# Shaping a minibinder for a bacterial 8-oxo-dGTP diphosphatase

The starting design is a helical minibinder of 85 residues, and the prediction cannot say with confidence how it sits on its target, an 8-oxo-dGTP diphosphatase from Bacilli. Binding has not been measured, and every structure and outcome here is computed.

Target sequence: MRYEITELTNMVLVIDKKNNKVLVEDRKNQNWPGYTFPGGHIEEDESFTVAAQREVFEETGLHVHNLTLNGIKQFSMTINVRFMCLLYSTTEFSGSLKSSAEGKVFWMNLDDLLANNRLADGLADVVKIMTSPELSEVQYSGKNPKFY

Starting binder sequence: GDDRFRELDRLFSKLSDEDQRELLEESAELYDDVVEQAYRRSRNGGDDPDEFYRFLQYFSRDEIDDLQRDFNDAVLRLLEEMLRR

In silico complex, binder last:
């Protein structure tokens, strides 16, 4: 079979180069608490770029442009079911931050984020892809990431 | 990954073309149940499963491991039933 059932999602690293900060979301949902990046599901027939822009706007109030696709976080759930998270970054944004019911949003230094004890488990793998030009993918076999 | 699904791949290849197609269709129907079960284990259950799908990209390594194991077990059971027919 040449088709797989696929969950398509995204995450977006928004970078404020002037102040050396990145956009962080502290989600209020008790099931997935901690510091993460905006993102969500790609809707049926939706452009991948448009989905990433939509998720950032819905969750943070910012309009983002000129997204770079840095890579993919993915794993097979089983032989015919795949999870994919497209990892974008951008330095181009406008508007004013507006926290949503889903969580507080704020700017934070990236090194401080990576050292923070509230960093969501597994987000360091995402940051590694987004900040390493030689990498484009992380694949999970259980708890074990493999980078490409 | 490769090692976790190697036994499934080997057994799957023993199915007829029709049974292979049936297995893949049945595994798609199991998807929602497996994801919901993983959600309940990770967060003590009770919340809206549709919200769970919104958070798949944030799964920890432990949650990914649990999801893969549960899904693999469910599909393997189905595959073994088909091989007995």
């Amino acid at each position: 079979m040449r088709y797989e059932i696929t969950e398509l999602t995204n995450m977006v690293l928004v970078i404020d180069k002037k102040n050396n900060k990145v956009l962080v979301e502290d989600r209020k949902n008790q099931n997935w608490p901690g510091y993460t990046f905006p993102g969500g599901h790609i809707e049926e027939d939706e452009s991948f770029t448009v989905a990433a822009q939509r998720e950032v706007f819905e969750e943070t109030g910012l309009h983002v442009h000129n997204l770079t696709l840095n890579g993919i976080k993915q794993f097979s759930m089983t032989i015919n079911v795949r999870f994919m998270c497209l990892l974008y970054s951008t330095t181009e944004f406008s508007g004013s931050l507006k926290s949503s019911a889903e969580g507080k949003v704020f700017w934070m230094n990236l090194d401080d984020l990576l050292a923070n004890n509230r960093l969501a488990d597994g987000l360091a793998d995402v940051v590694k892809i987004m900040t390493s030009p030689e990498l484009s993918e992380v694949q999970y076999s259980g708890k074990n990431p493999k980078f490409y | 990954g490769d090692d976790r699904f190697r036994e499934l791949d080997r057994l799957f290849s023993k199915l007829s073309d029709e049974d292979q197609r049936e297995l893949l269709e049945e595994s798609a129907e199991l998807y929602d149940d497996v994801v919901e079960q993983a959600y309940r284990r990770s967060r003590n259950g009770g919340d809206d499963p549709d919200e769970f799908y919104r958070f798949l990209q944030y799964f920890s390594r432990d949650e990914i491991d649990d999801l893969q194991r549960d899904f693999n077990d469910a599909v393997l059971r189905l595959l073994e039933e088909m091989l007995r027919r």

Each mutant is made from the working design, the best so far, and compared with it. Edited residues always belong to the binder.

## 1. Positions 31 and 67

Problem: What happens with histidine in place of Tyr31 in helix 2 and arginine in place of Leu67 in helix 4?

Solution: The mutant ranks worse, so the starting design stays. Neither docks reliably, which leaves no contacts to explain the difference.

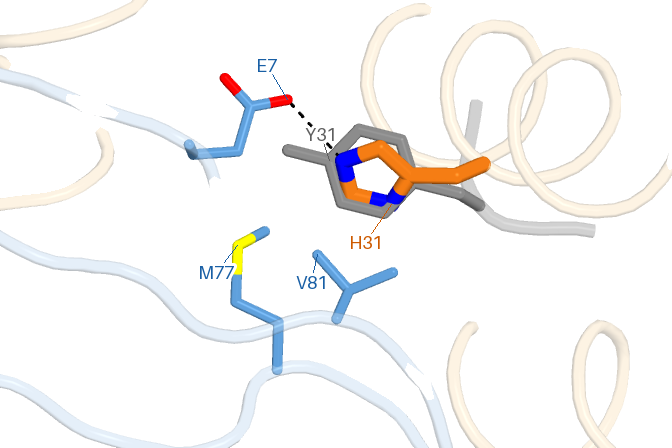
Histidine (orange) in place of Tyr31 (gray), with target Glu7, Met77 and Val81 in blue. In every panel, a dashed line is a polar contact in that particular model; the description keeps to bonds found in a majority of the models.

## 2. Positions 24 and 52

Problem: How does the binder fare with tyrosine in place of Leu24 in helix 2 and leucine in place of Phe52 in helix 3?

Solution: It ranks about the same and is not kept. A pose does emerge, with Tyr24 hydrogen-bonding to target Arg2 and resting against Arg2, Tyr3 and Asn80. Leu52 finds no lasting partner.

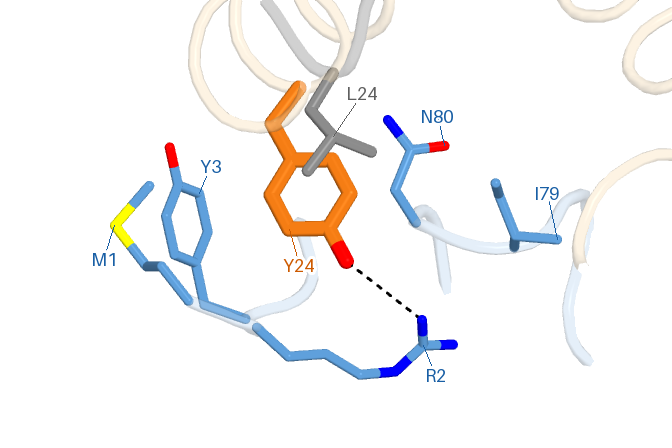
Tyrosine in place of Leu24, with target Arg2, Tyr3 and Asn80.

## 3. Position 5

Problem: What does arginine in place of Phe5 do in helix 1?

Solution: The mutant comes out ahead in the prediction and becomes the working design. The previously unsettled binder now has a defined pose, with Arg5 lying against target Ile79. Arginine's long hydrocarbon stem may cover that nonpolar side chain while its charged tip stays hydrated.

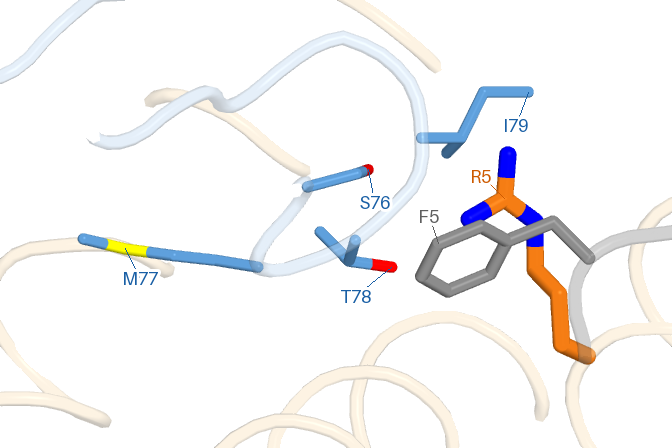
Arginine in place of Phe5, with target Ser76 through Ile79.

## 4. Positions 58 and 65

Problem: What follows from asparagine in place of Tyr58 in helix 3 and glutamate in place of Asp65 in helix 4?

Solution: The calculation favors the mutant, and both edits are carried forward. Tyr58 leans on target Met11, Arg27 and Thr36, whereas the smaller Asn58 meets target Trp32 and Phe83 and hydrogen-bonds to Lys73. Glu65 keeps aspartate's contacts with target Gly142 and Lys143 and adds a salt bridge to that lysine, plausibly through its extra carbon of reach. Neither edit can be credited alone.

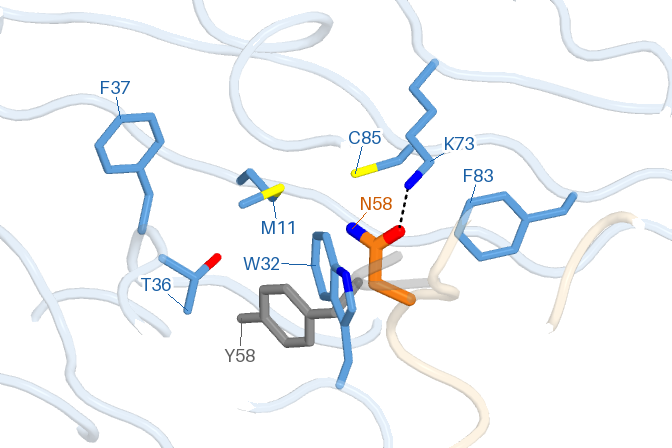
Asparagine in place of Tyr58, with target Met11, Trp32, Thr36, Lys73 and Phe83.

## 5. Positions 12 and 65

Problem: How does the ranking respond to isoleucine in place of Phe12 in helix 1 and glutamine in place of Glu65 in helix 4?

Solution: This mutant ranks worse. Ile12 touches target Ile79, as phenylalanine does. Gln65 stays against target Gly142 and Lys143, but a neutral amide cannot form the salt bridge. The missing charge is a likely cost, though losing the aromatic ring may also matter.

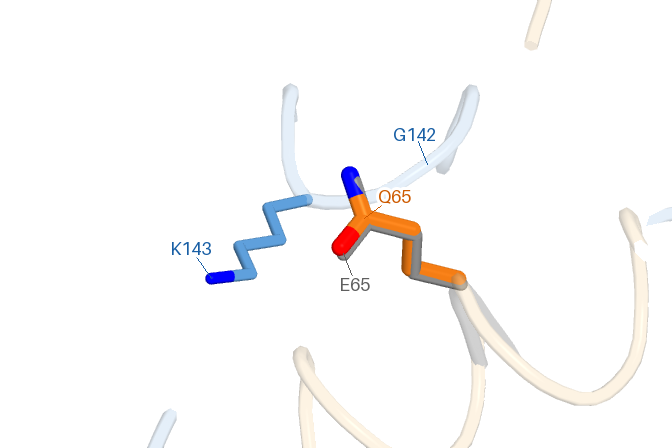
Glutamine in place of Glu65, with target Gly142 and Lys143.

## 6. Positions 71 and 72

Problem: What if helix 4 carries leucine in place of Phe71 and histidine in place of Asn72?

Solution: The mutant comes out far behind in the prediction. Phe71 covers target Met77, Thr78 and Val81, but leucine misses Val81. Asn72 hydrogen-bonds to target Thr78, while histidine makes no persistent contact. Together the edits appear to loosen the hold on this target strand.

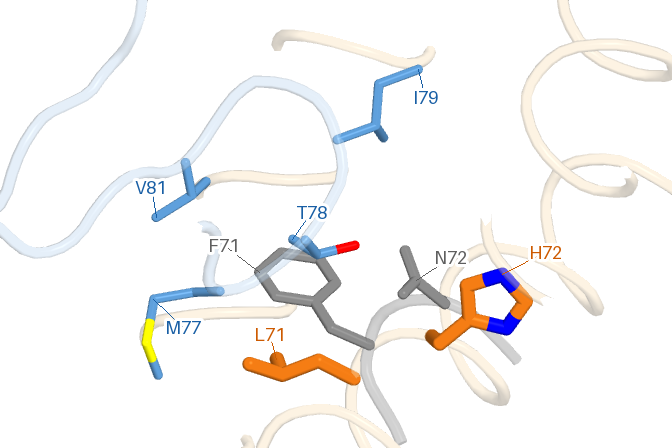
Leucine in place of Phe71 and histidine in place of Asn72, with target Met77, Thr78 and Val81.

## 7. Positions 43 and 65

Problem: What comes of tryptophan in place of Arg43 in helix 2 and leucine in place of Glu65 in helix 4?

Solution: The calculation strongly disfavors the pair, and no reliable pose remains. In the working design Arg43 only grazes target Asn31, while Glu65 pairs with target Lys143. Leucine cannot supply that charge, although the bulky tryptophan could also contribute.

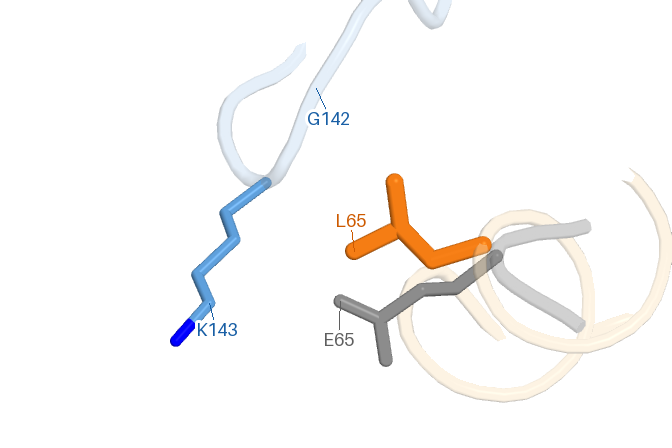
Leucine in place of Glu65, with target Gly142 and Lys143.

## 8. Positions 2 and 58

Problem: Where does a mutant rank with arginine in place of Asp2 in helix 1 and isoleucine in place of Asn58 in helix 3?

Solution: It ranks far worse, and its placement becomes uncertain. Asp2 merely brushes target Ser141, so suspicion falls on position 58, where isoleucine's side chain cannot reproduce the hydrogen bond to target Lys73. With both edits present, this remains an inference.

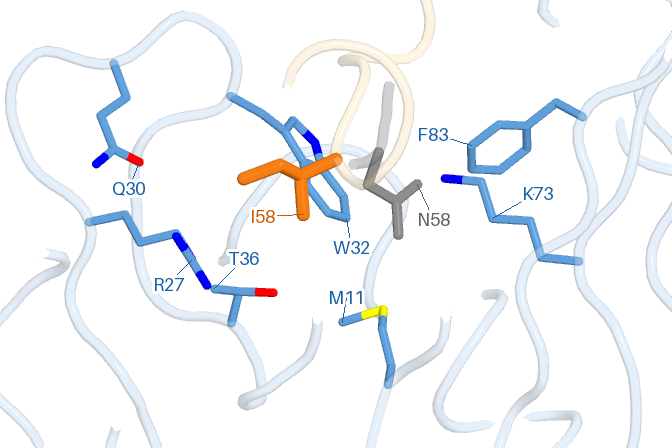
Isoleucine in place of Asn58, overlaid on the working design's pose, with target Trp32, Lys73 and Phe83.

## 9. Position 9

Problem: What is the effect of arginine in place of Asp9 in helix 1?

Solution: The mutant comes out behind. Arg9 settles against target Ile79, which aspartate hardly reaches, but binder Arg5 loses both its Ile79 contact and its hydrogen bond to target Ser76. The arginines, a helical turn apart, may repel each other or compete for space.

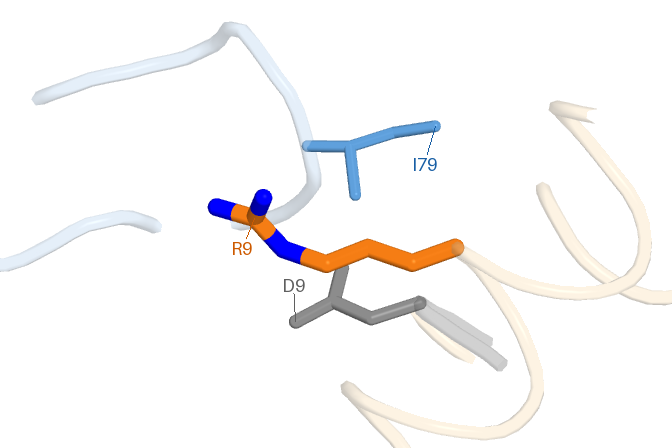
Arginine in place of Asp9, with target Ile79.

## 10. Positions 68 and 72

Problem: How does helix 4 take arginine in place of Gln68 and isoleucine in place of Asn72?

Solution: The mutant is strongly disfavored and no longer docks convincingly. Gln68 rests on target Phe75 and hydrogen-bonds to the target backbone at Ser76, Tyr140 and Gly142, while Asn72 bonds to target Thr78. Amides both donate and accept hydrogen bonds, an arrangement the replacements probably cannot match.

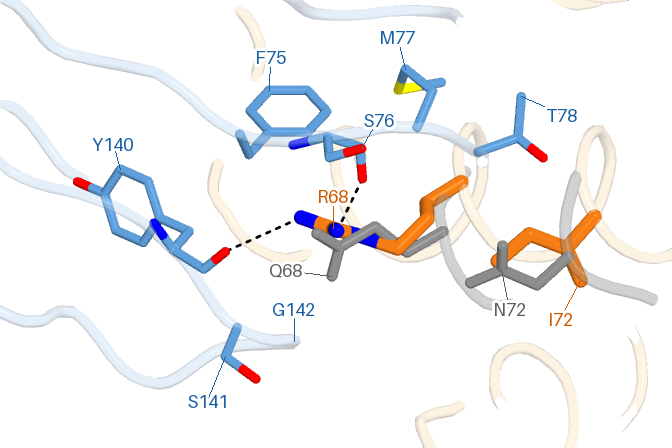
Arginine in place of Gln68 and isoleucine in place of Asn72, with target Phe75, Ser76, Thr78, Tyr140 and Gly142.

## 11. Position 72

Problem: What about serine in place of Asn72, on its own in helix 4?

Solution: It ranks worse. The hydrogen bond and packing with target Thr78 disappear, and a new bond from binder Ser27 to target Asn80 evidently does not compensate. Serine is polar too, but seems too short for the gap.

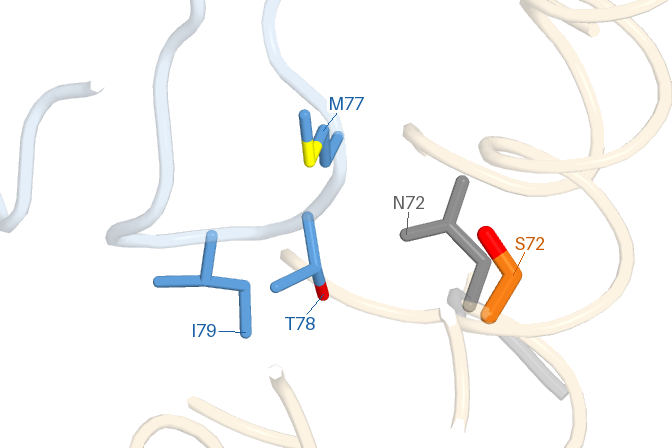
Serine in place of Asn72, with target Met77, Thr78 and Ile79.

## 12. Positions 60 and 71

Problem: What results from asparagine in place of Ser60, in the loop before helix 4, and isoleucine in place of Phe71 within that helix?

Solution: The calculation disfavors this mutant. Ser60 nestles against target Trp32 and Asp121, which asparagine only skims. Ile71 keeps target Thr78 but loses Met77 and Val81. Like leucine, it seems to cover less of the strand than a flat ring does, though either edit could be responsible.

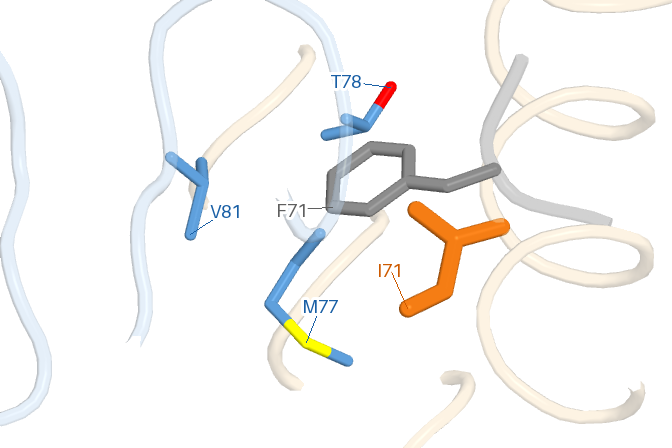
Isoleucine in place of Phe71, with target Met77, Thr78 and Val81.

## 13. Positions 8 and 65

Problem: How does the prediction treat serine in place of Leu8 in helix 1 and leucine in place of Glu65 in helix 4?

Solution: The mutant falls far behind, with no dependable pose. The edits remove Leu8's nonpolar contact with target Ile79 and Glu65's salt bridge with target Lys143. Both mutants carrying Leu65 lose their pose, which implicates that edit without isolating it.

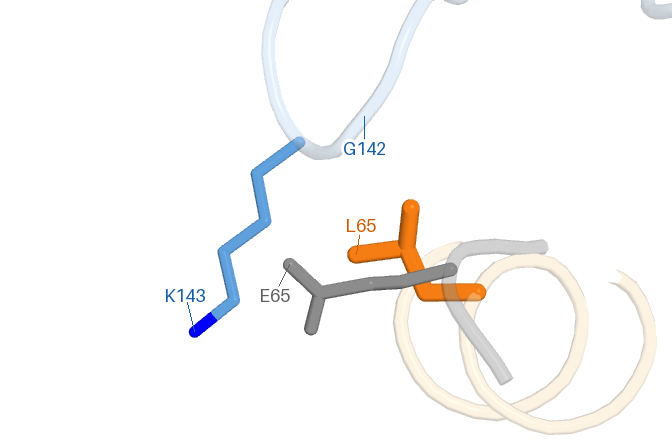
Leucine in place of Glu65, shown with Gly142 and Lys143 of the target.

## 14. Position 55

Problem: What changes with isoleucine in place of Phe55 in helix 3?

Solution: The mutant ranks far worse. Phe55 lies against target Asn31, whereas isoleucine has no stable contact. Binder Ser42 also loses its hydrogen bond to Asn31, and binder Gln57 trades target Thr9 and His41 for Gly39. The branched side chain may change how helix 3 sits.

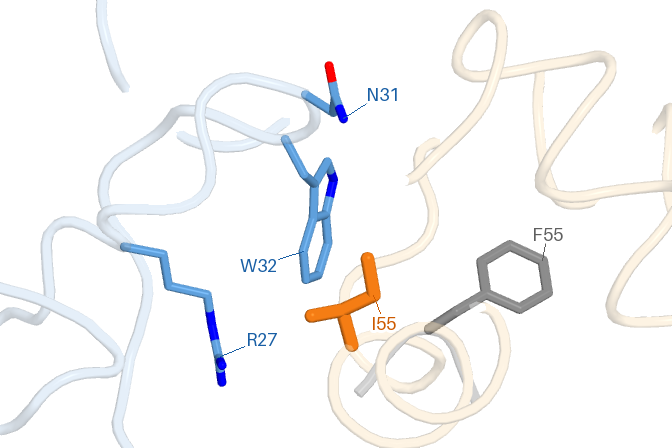
Isoleucine in place of Phe55, with target Arg27, Asn31 and Trp32.

## 15. Position 54

Problem: How does phenylalanine in place of Arg54 fare in helix 3?

Solution: It comes out about level, so the working design keeps arginine. Either side chain rests against target Glu102, suggesting that charge here matters little in this pose.

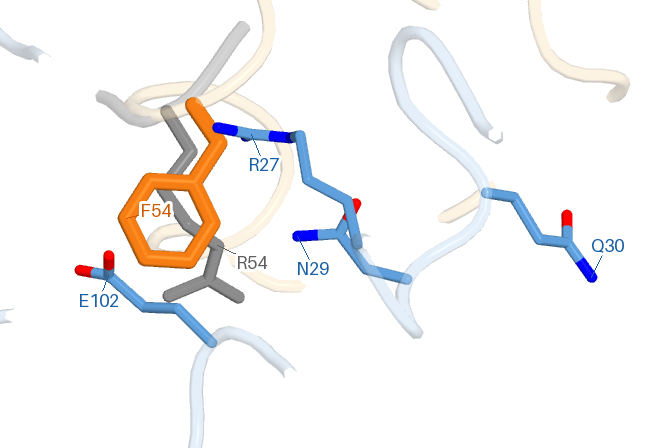
Phenylalanine in place of Arg54, with target Arg27 and Glu102.

## 16. Positions 60 and 62

Problem: What happens with alanine in place of Ser60 in the loop and lysine in place of Asp62 in helix 4?

Solution: The pair is strongly disfavored, and the binder cannot be placed with confidence. Asp62 forms a salt bridge with target Lys143, so lysine could turn attraction into repulsion. Alanine may also disturb Ser60's fit against target Trp32 and Asp121.

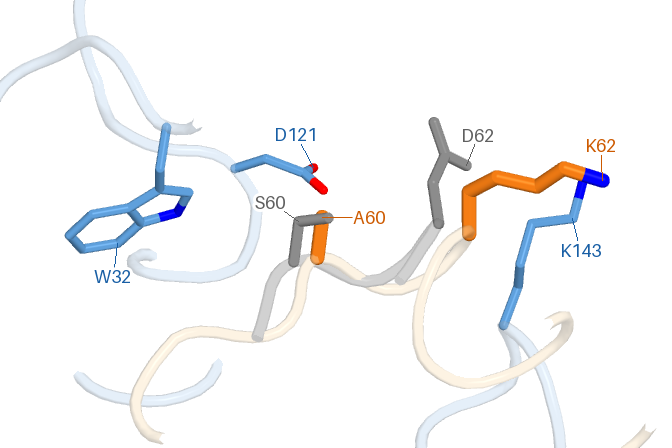
Alanine in place of Ser60 and lysine in place of Asp62, with target Trp32, Asp121 and Lys143.

## 17. Positions 65 and 72

Problem: What if helix 4 has alanine in place of Glu65 and serine in place of Asn72?

Solution: The prediction puts this mutant far behind. Ala65 touches target Gly142 but loses Lys143, and Ser72 makes only glancing contact with target Met77 and Thr78. Since Ser72 alone costs less, shortening Glu65 probably adds its own penalty.

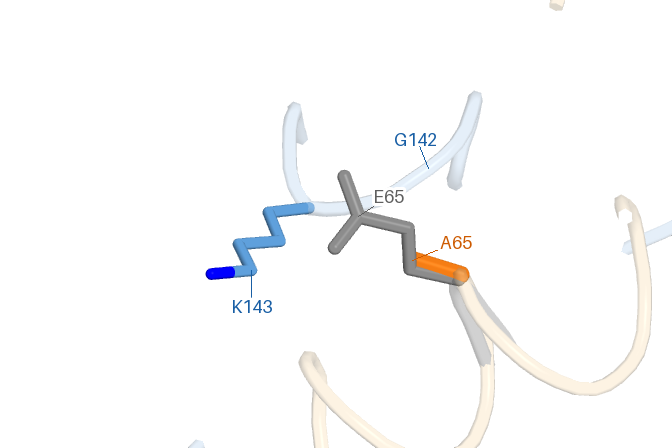
Alanine in place of Glu65, with target Gly142 and Lys143.

## 18. Positions 53 and 59

Problem: What follows from aspartate in place of Tyr53 in helix 3 and alanine in place of Phe59 in the loop after it?

Solution: The mutant ranks far better, and both edits are kept. Tyr53 lies against target His41 and hydrogen-bonds to Glu43, whereas Asp53 bonds to His41 itself. Phe59 contacts target Phe75, Met77 and Phe83 and bonds through its backbone to Lys73; alanine only brushes target Lys73 and Gly122.

The pose shifts. Binder Leu24 moves from target Ile79 to Tyr3 and Ile5, binder Arg43 meets target Trp32, and binder Ser42 and Phe55 leave target Asn31. Shedding bulk may allow a better overall fit, though the edits cannot be separated.

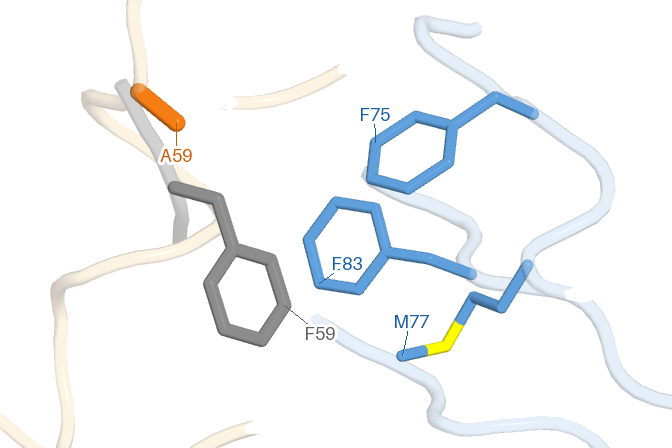
Alanine in place of Phe59, with target Phe75, Met77 and Phe83.

## The resulting design

Mutant 18 is the best overall, carrying Arg5, Asp53, Asn58, Ala59 and Glu65. It ranks far better than the start, and its interface is predicted with confidence.

Final binder sequence: GDDRRRELDRLFSKLSDEDQRELLEESAELYDDVVEQAYRRSRNGGDDPDEFDRFLQNASRDEIEDLQRDFNDAVLRLLEEMLRR

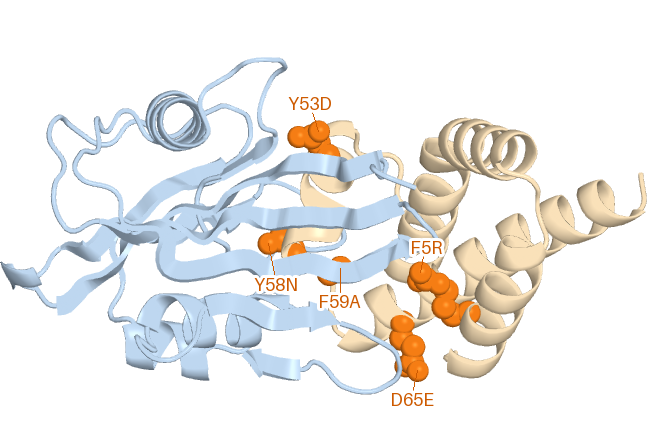
The final complex, with the target pale blue, the binder pale orange and side chains that differ from the start as orange spheres.

## What this target wants from a binder

In helix 4, the predictions favor amides at binder positions 68 and 72, which hydrogen-bond to the target's backbone and Thr78, and an aromatic ring at 71 over target Met77 and Thr78. They also favor acids at 62 and 65, although the salt bridges to target Lys143 belong to the earlier pose.

In helix 3, the favored design has compact polar residues, Asp53 and Asn58, bonding to target His41 and Thr36, followed by a small Ala59 in the loop. Binder Arg54, replaceable earlier, now forms salt bridges with target Glu25 and Glu59. Binder Leu56 and Gln57 meet target Lys73 and Phe83, and binder Arg61 pairs with target Asp125, though no mutant tests them. Elsewhere, binder Arg5, Leu8 and Phe12 offer hydrocarbon surface to target Ile79, Leu24 covers the target's N-terminus, and Tyr31 hydrogen-bonds to target Glu7.

The predictions disfavor serine at binder position 72, arginine at 9 and, in the earlier pose, isoleucine at 55. Paired edits also argue, less directly, against removing the acids near target Lys143 or replacing binder Asn58, Gln68 or Phe71.